The starting design is a 68-residue helical minibinder that rests against a mostly helical face of its target, deoxyhypusine monooxygenase.

Target sequence: MVTEQEVEAVGRTLVDPQQPLQARFRALFTLRGLGGPGAITWISQAFGDDSALLKHELAYCLGQMQDSRAIPVLLDVLRDTRQEPMVRHEAGEALGAIGNPEVLEVLKQYSTDPVIEVTNA

Starting design: MTRMQRDQIELVDELVEEYQEEVRQAGIDPKSAGGKAIIKALATEVIDIISPHLKRNLLALLDARLAQ

The structures and every change in binding described here are computational predictions, unconfirmed by measurement.

The binder's first helix lays Met4, Gln8 and Leu11 against the target's Leu53, while Asp7 and Glu14 hydrogen-bond to the target's backbone. A second stretch, from Ile49 to Leu54, covers the target's Phe25, Phe29, His56, Glu57 and Tyr60. Each design below is made from, and compared with, the best one so far, called the parent. Residues belong to the binder unless identified as the target's.

What happens on changing Ile50 to Val, shortening a loop residue that lies against the target's Phe25 and Glu57? The replacement is predicted to be harmless, and with nothing gained the parent stays. Valine only grazes the target's Phe25, Phe29, Glu57 and Tyr60, which suggests that isoleucine's closer packing contributes little.

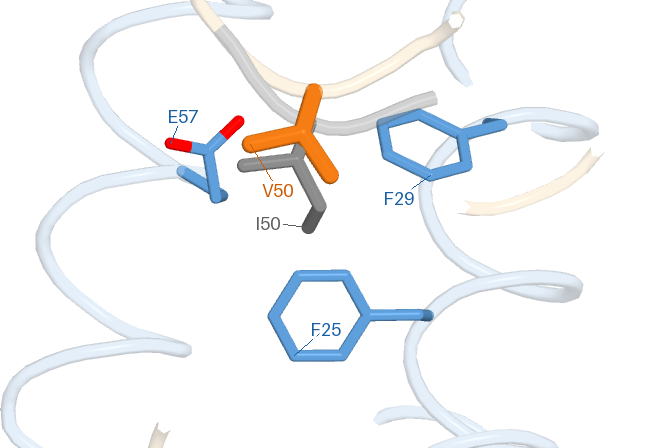
Ile50 to Val, with the old side chain in gray, the new one in orange and the target's Phe25, Phe29 and Glu57 in blue. Only one of the repeated predictions is pictured each time, with dashes for its possible hydrogen bonds; a bond that most other predictions lack is treated as absent in the text.

Next door, Ser51 hydrogen-bonds to the target's Glu57 through both backbone and side chain, and touches its Tyr60. How does Ser51 to Tyr fare? This design is a far poorer predicted binder and is dropped. It cannot be placed reliably on the target, so its contacts are unknown. Tyrosine keeps a hydroxyl, but on a bulky ring that probably cannot reproduce serine's short-range bond.

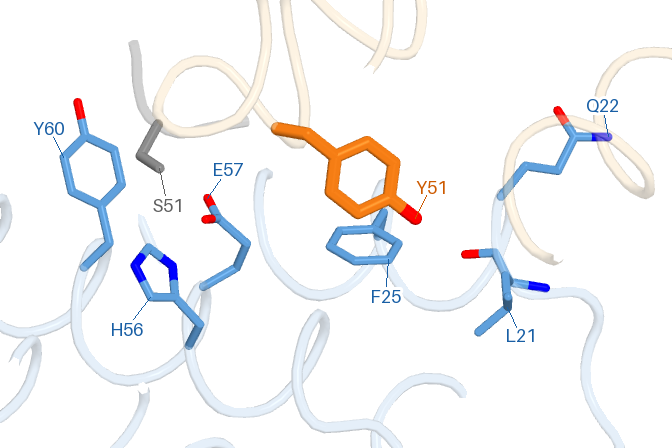
Ser51 to Tyr, laid onto the parent's pose, with the target's Leu21, Gln22, Phe25, His56, Glu57 and Tyr60.

On the first helix, Glu14 touches the target's Pro20 and Leu21 and hydrogen-bonds to the latter's backbone. What does Glu14 to Ile do? Predicted binding is about the same, and the parent is retained. Isoleucine cannot make that bond and only brushes the target's Leu21 and Gln22, so the glutamate's contacts appear dispensable here.

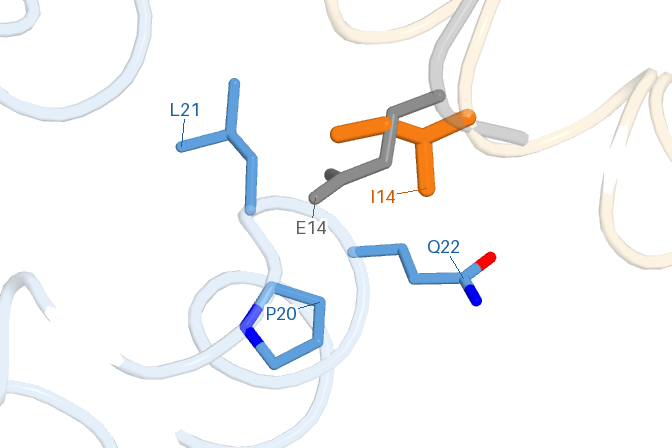
Glu14 to Ile beside the target's Pro20, Leu21 and Gln22.

What if Gln8 to Phe, on the first helix against the target's Leu53, comes together with Ser51 to Glu, at the loop's bond to the target's Glu57? The pair is predicted to be very harmful and is discarded. No dependable binding arrangement emerges. A new carboxylate beside the target's Glu57 could be repelled, but this design alone cannot separate the two replacements.

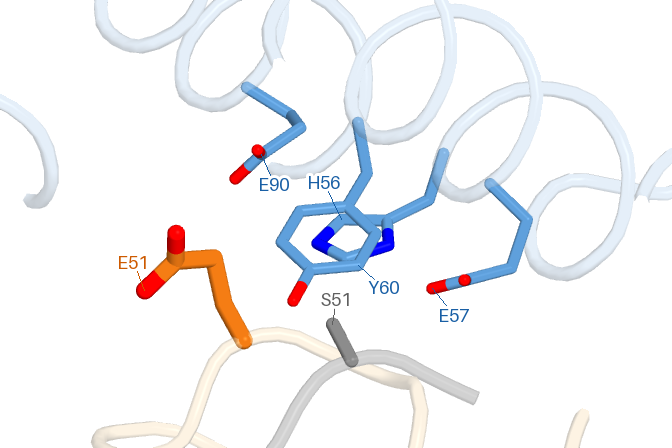
Ser51 to Glu near the target's His56, Glu57, Tyr60 and Glu90.

How about Ile50 to His, which puts a polar ring where isoleucine meets the target's Phe25 and Glu57? The design is predicted to bind about as well as the parent, which stays. Histidine keeps both contacts, reaches the target's Phe29 and hydrogen-bonds to its Glu57. The cost of burying a polar ring may offset these gains, as may losses elsewhere, including the salt bridge from Glu45 to the target's Arg26.

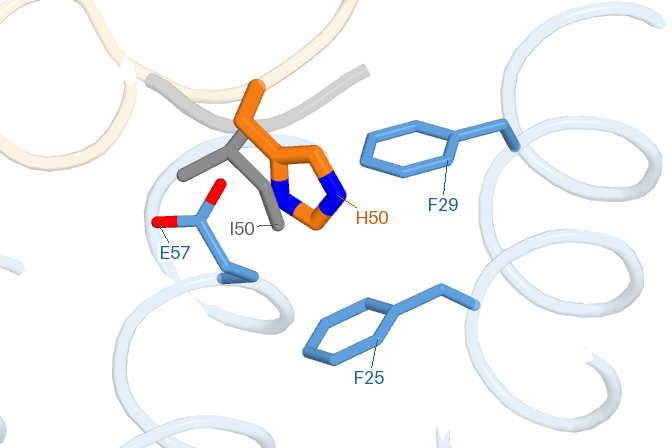
Ile50 to His among the target's Phe25, Phe29 and Glu57.

Ile49, at the end of the second helix, lies against the target's Phe25 and Phe29. What comes of Ile49 to Asn, trading a hydrophobic side chain for an amide? This is a far better predicted binder, and it becomes the parent. Asn49 gives up the target's Phe25, keeps its Phe29 and hydrogen-bonds to its Arg32 through both side chain and backbone. The likely reason for the gain is that the amide oxygen gives arginine a partner that isoleucine's side chain cannot offer.

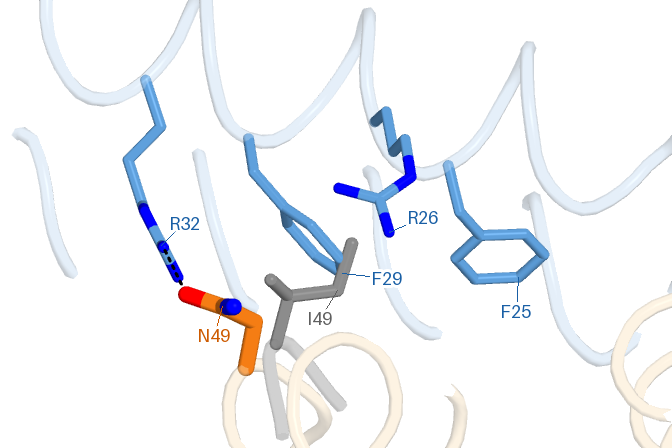
Ile49 to Asn with the target's Phe25, Arg26, Phe29 and Arg32.

With Asn49 in place, what is the effect of Ser51 to Lys plus Leu54 to Phe? The serine engages the target's Glu57 and Tyr60, and the leucine, on the third helix, touches its His56. The design is predicted to bind worse and is set aside. Lys51 forms salt bridges with the target's Glu90 and Glu93, and Phe54 spreads over its Leu53, His56 and Met86. These additions apparently do not repay the losses, which include serine's side-chain bond and Asn49's backbone bond to the target's Arg32.

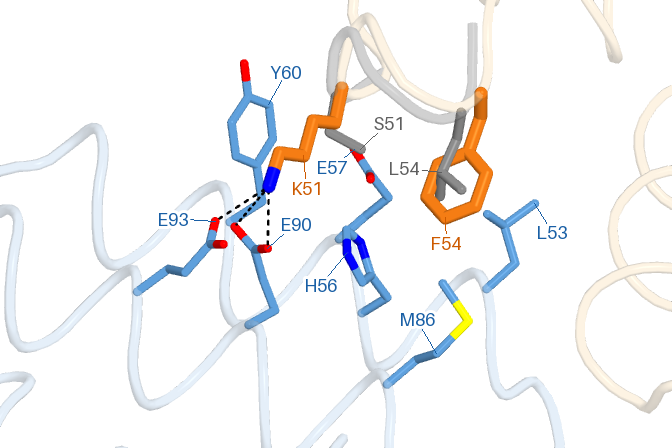
Ser51 to Lys and Leu54 to Phe with the target's Leu53, His56, Glu57, Tyr60, Met86, Glu90 and Glu93.

And Ser51 to Lys alone, removing the same hydroxyl from beside the target's Glu57? It too is predicted to be harmful, so serine stays. The same salt bridges form, Asn49 again loses its backbone bond, and in both designs Pro52 leaves the target's Tyr60. Lysine is thus enough to cause these shifts, perhaps because a long side chain unsettles the loop's close fit.

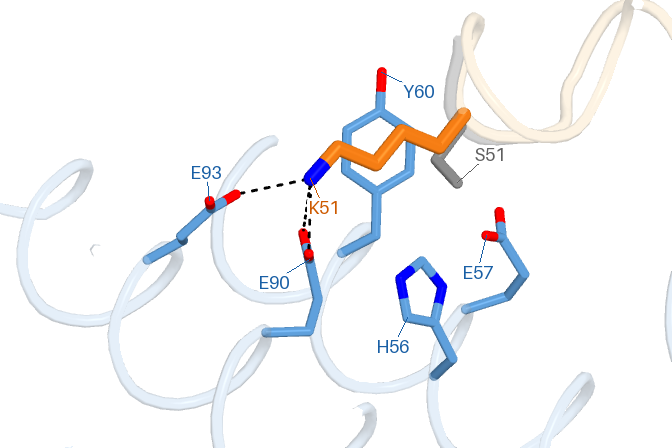
Ser51 to Lys with the target's His56, Glu57, Tyr60, Glu90 and Glu93.

Gln8 rests on the target's hydrophobic Leu53, so how does Gln8 to Phe do by itself? The design is predicted to bind much worse and is not kept. Phenylalanine still touches that leucine, while Met4 loses contact with the target's His56. The rigid ring may disturb its neighbours, but the contacts do not explain so large a drop.

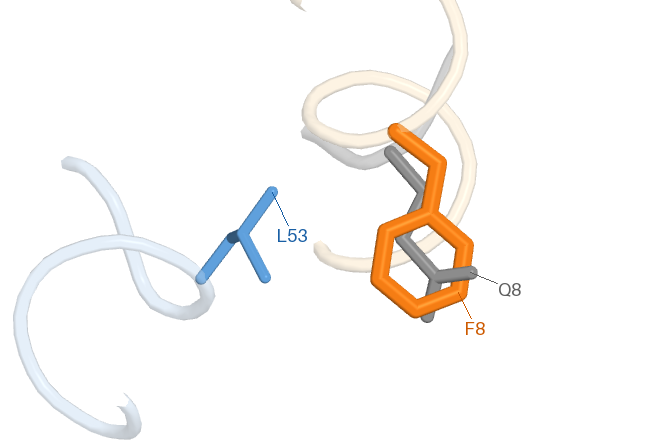
Gln8 to Phe against the target's Leu53.

Asp7 touches the target's Ser51 and Leu53 and hydrogen-bonds to the backbone of its Ala52 and Leu53, whereas Leu42, on the second helix, has no lasting target contact. What follows from Asp7 to Glu with Leu42 to Ile? The result is a poorer predicted binder, and neither replacement is kept. Glu7 preserves the contacts and adds a hydrogen bond to the target's Ser51, while Ile42 stays off the interface. The contacts leave this unexplained; either glutamate's extra flexibility or isoleucine's fit within the binder could be responsible.

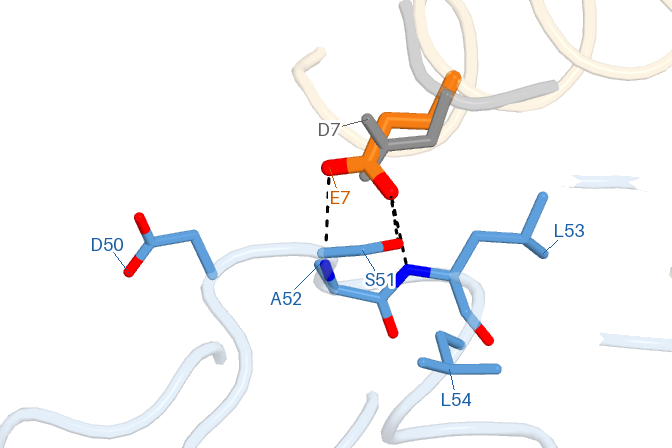
Asp7 to Glu beside the target's Asp50, Ser51, Ala52, Leu53 and Leu54.

What about Leu11 to Tyr, at a first-helix position nestled among the target's Leu21, Gln22, Phe25 and Leu53? The replacement is predicted to be harmful, and leucine remains. Tyrosine touches the same residues, but Asp7 loses its packing and hydrogen bond with the target's Leu53. The larger ring probably nudges the helix out of position.

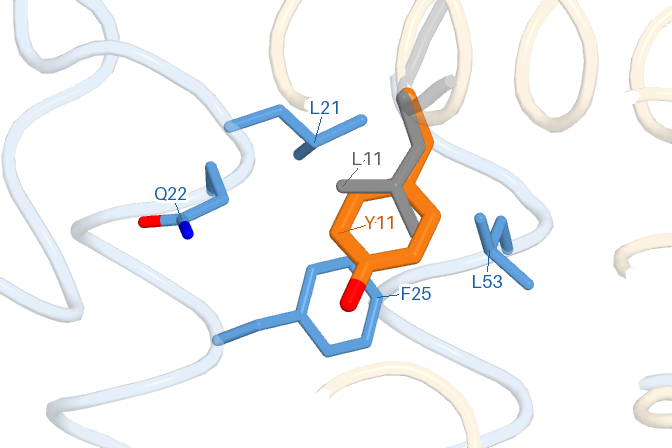
Leu11 to Tyr among the target's Leu21, Gln22, Phe25 and Leu53.

Asp7 bonds to the target's backbone at Ala52 and Leu53, and Glu14 does so at the target's Leu21. How does the design respond to Asp7 to Trp with Glu14 to Tyr? It is predicted to bind far worse and is dropped, with no trustworthy placement to inspect. Since position 14 tolerates isoleucine, suspicion falls on the bulky tryptophan, though neither replacement is tested alone.

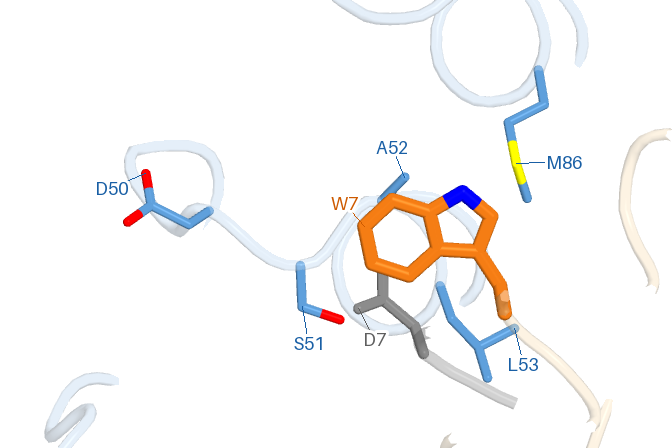
Asp7 to Trp with the target's Asp50, Ser51, Ala52, Leu53 and Met86.

Near the start of the first helix, Arg3 touches the target's Ala52 and forms a salt bridge with its Glu84. Does Arg3 to Lys make a difference? It is predicted to be harmless but brings no advantage, so the parent is unchanged. Lysine still touches the target's Glu84 but now pairs with its Asp50, through a salt bridge and a hydrogen bond to the backbone. One acidic partner seems to substitute for the other.

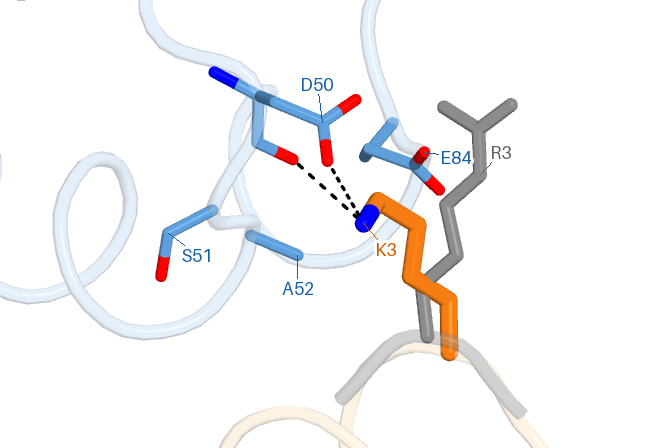
Arg3 to Lys near the target's Asp50, Ser51, Ala52 and Glu84.

What does Met4 to Ser do, where methionine reaches from the first helix to the target's Ala52, Leu53, His56 and Met86? It gives a much poorer predicted binder, which is discarded. Serine retains only the contact with the target's Met86, and Asn49 loses its backbone bond to the target's Arg32. A short polar side chain probably leaves this largely hydrophobic patch unfilled.

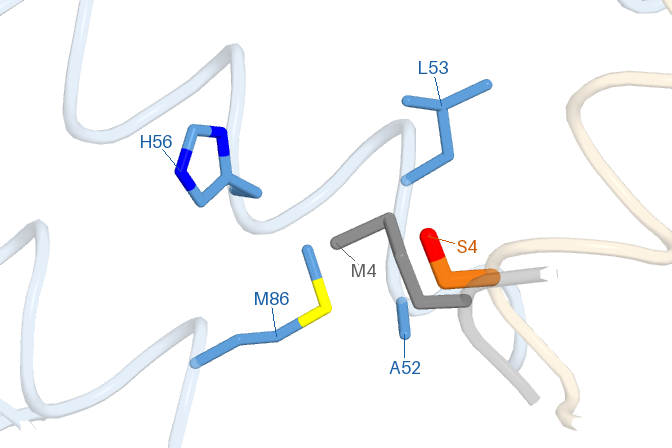
Met4 to Ser with the target's Ala52, Leu53, His56 and Met86.

In the loop, Ile50 still lies against the target's Phe25 and Glu57. How does Ile50 to Phe turn out? The replacement is predicted to be helpful and joins Asn49 in a new parent. Phenylalanine keeps both contacts and adds the target's Phe29, while Glu18 gains a salt bridge to the target's Arg26. A large nonpolar ring plausibly suits the two target phenylalanines better than small valine or polar histidine, although those two were tried without Asn49.

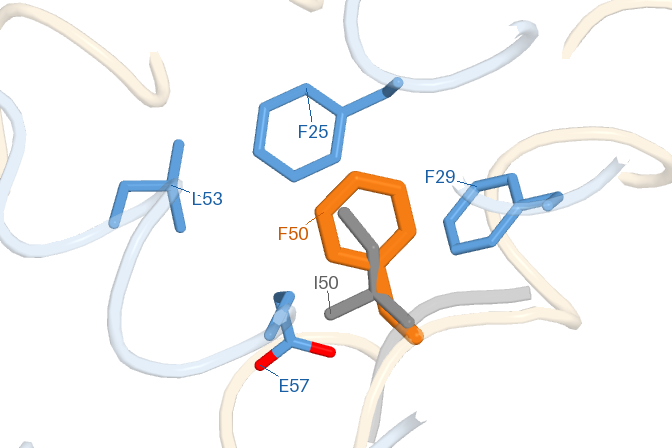
Ile50 to Phe with the target's Phe25, Phe29, Leu53 and Glu57.

In this parent, Arg3 only skims the target's Asp50, and Leu54 touches the target's Leu53, His56 and Glu57. What happens with Arg3 to Lys and Leu54 to Ile together? The design is predicted to bind better, and both replacements are kept. Lys3 hydrogen-bonds to the backbone of the target's Asp50, and Ile54 stays on the target's Leu53 and Glu57 while leaving its His56. Lysine's earlier neutrality hints that isoleucine's branched shape matters, but that was on another parent, so the credit belongs to the pair.

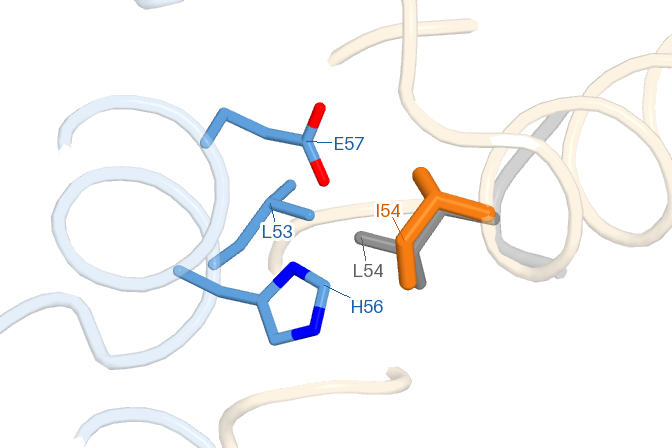
Leu54 to Ile beside the target's Leu53, His56 and Glu57.

This last design is the best overall, and a far better predicted binder than the start, with a confidently modelled interface. It carries Arg3 to Lys, Ile49 to Asn, Ile50 to Phe and Leu54 to Ile.

Final design: MTKMQRDQIELVDELVEEYQEEVRQAGIDPKSAGGKAIIKALATEVIDNFSPHIKRNLLALLDARLAQ

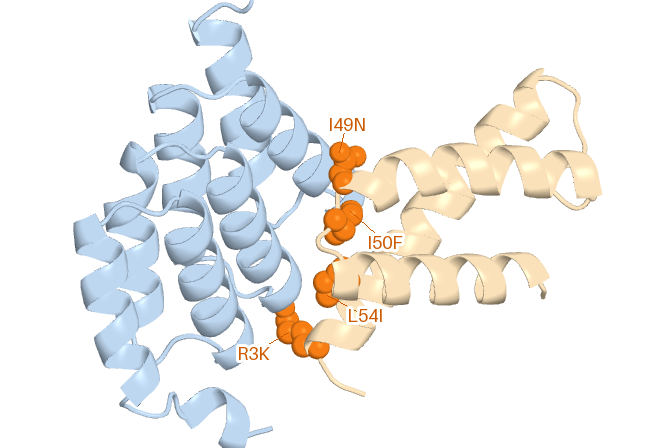
The whole final complex, with the target in pale blue, the binder in pale orange and the side chains that differ from the start as orange spheres.

What, then, does this target want from a binder? Along the first helix, the predictions favor a long, flexible hydrophobic side chain at position 4, glutamine at 8 and leucine at 11, together covering the target's surface from Met86 and Leu53 to Leu21 and Phe25. Aspartate is the safest choice at 7, though its alternatives appear only in paired replacements. Position 3 accepts either lysine or arginine, and position 14 can do without its charge.

Around the loop, the predictions favor a small amide at 49 to bond with the target's Arg32, a nonpolar aromatic ring at 50 against the target's Phe25 and Phe29, and serine at 51 to hold the target's Glu57. Isoleucine suits 54, at least alongside Lys3. They argue against shrinking Met4 to a polar residue, placing aromatic rings at 8 or 11, and enlarging Ser51, even when the larger side chain brings new salt bridges.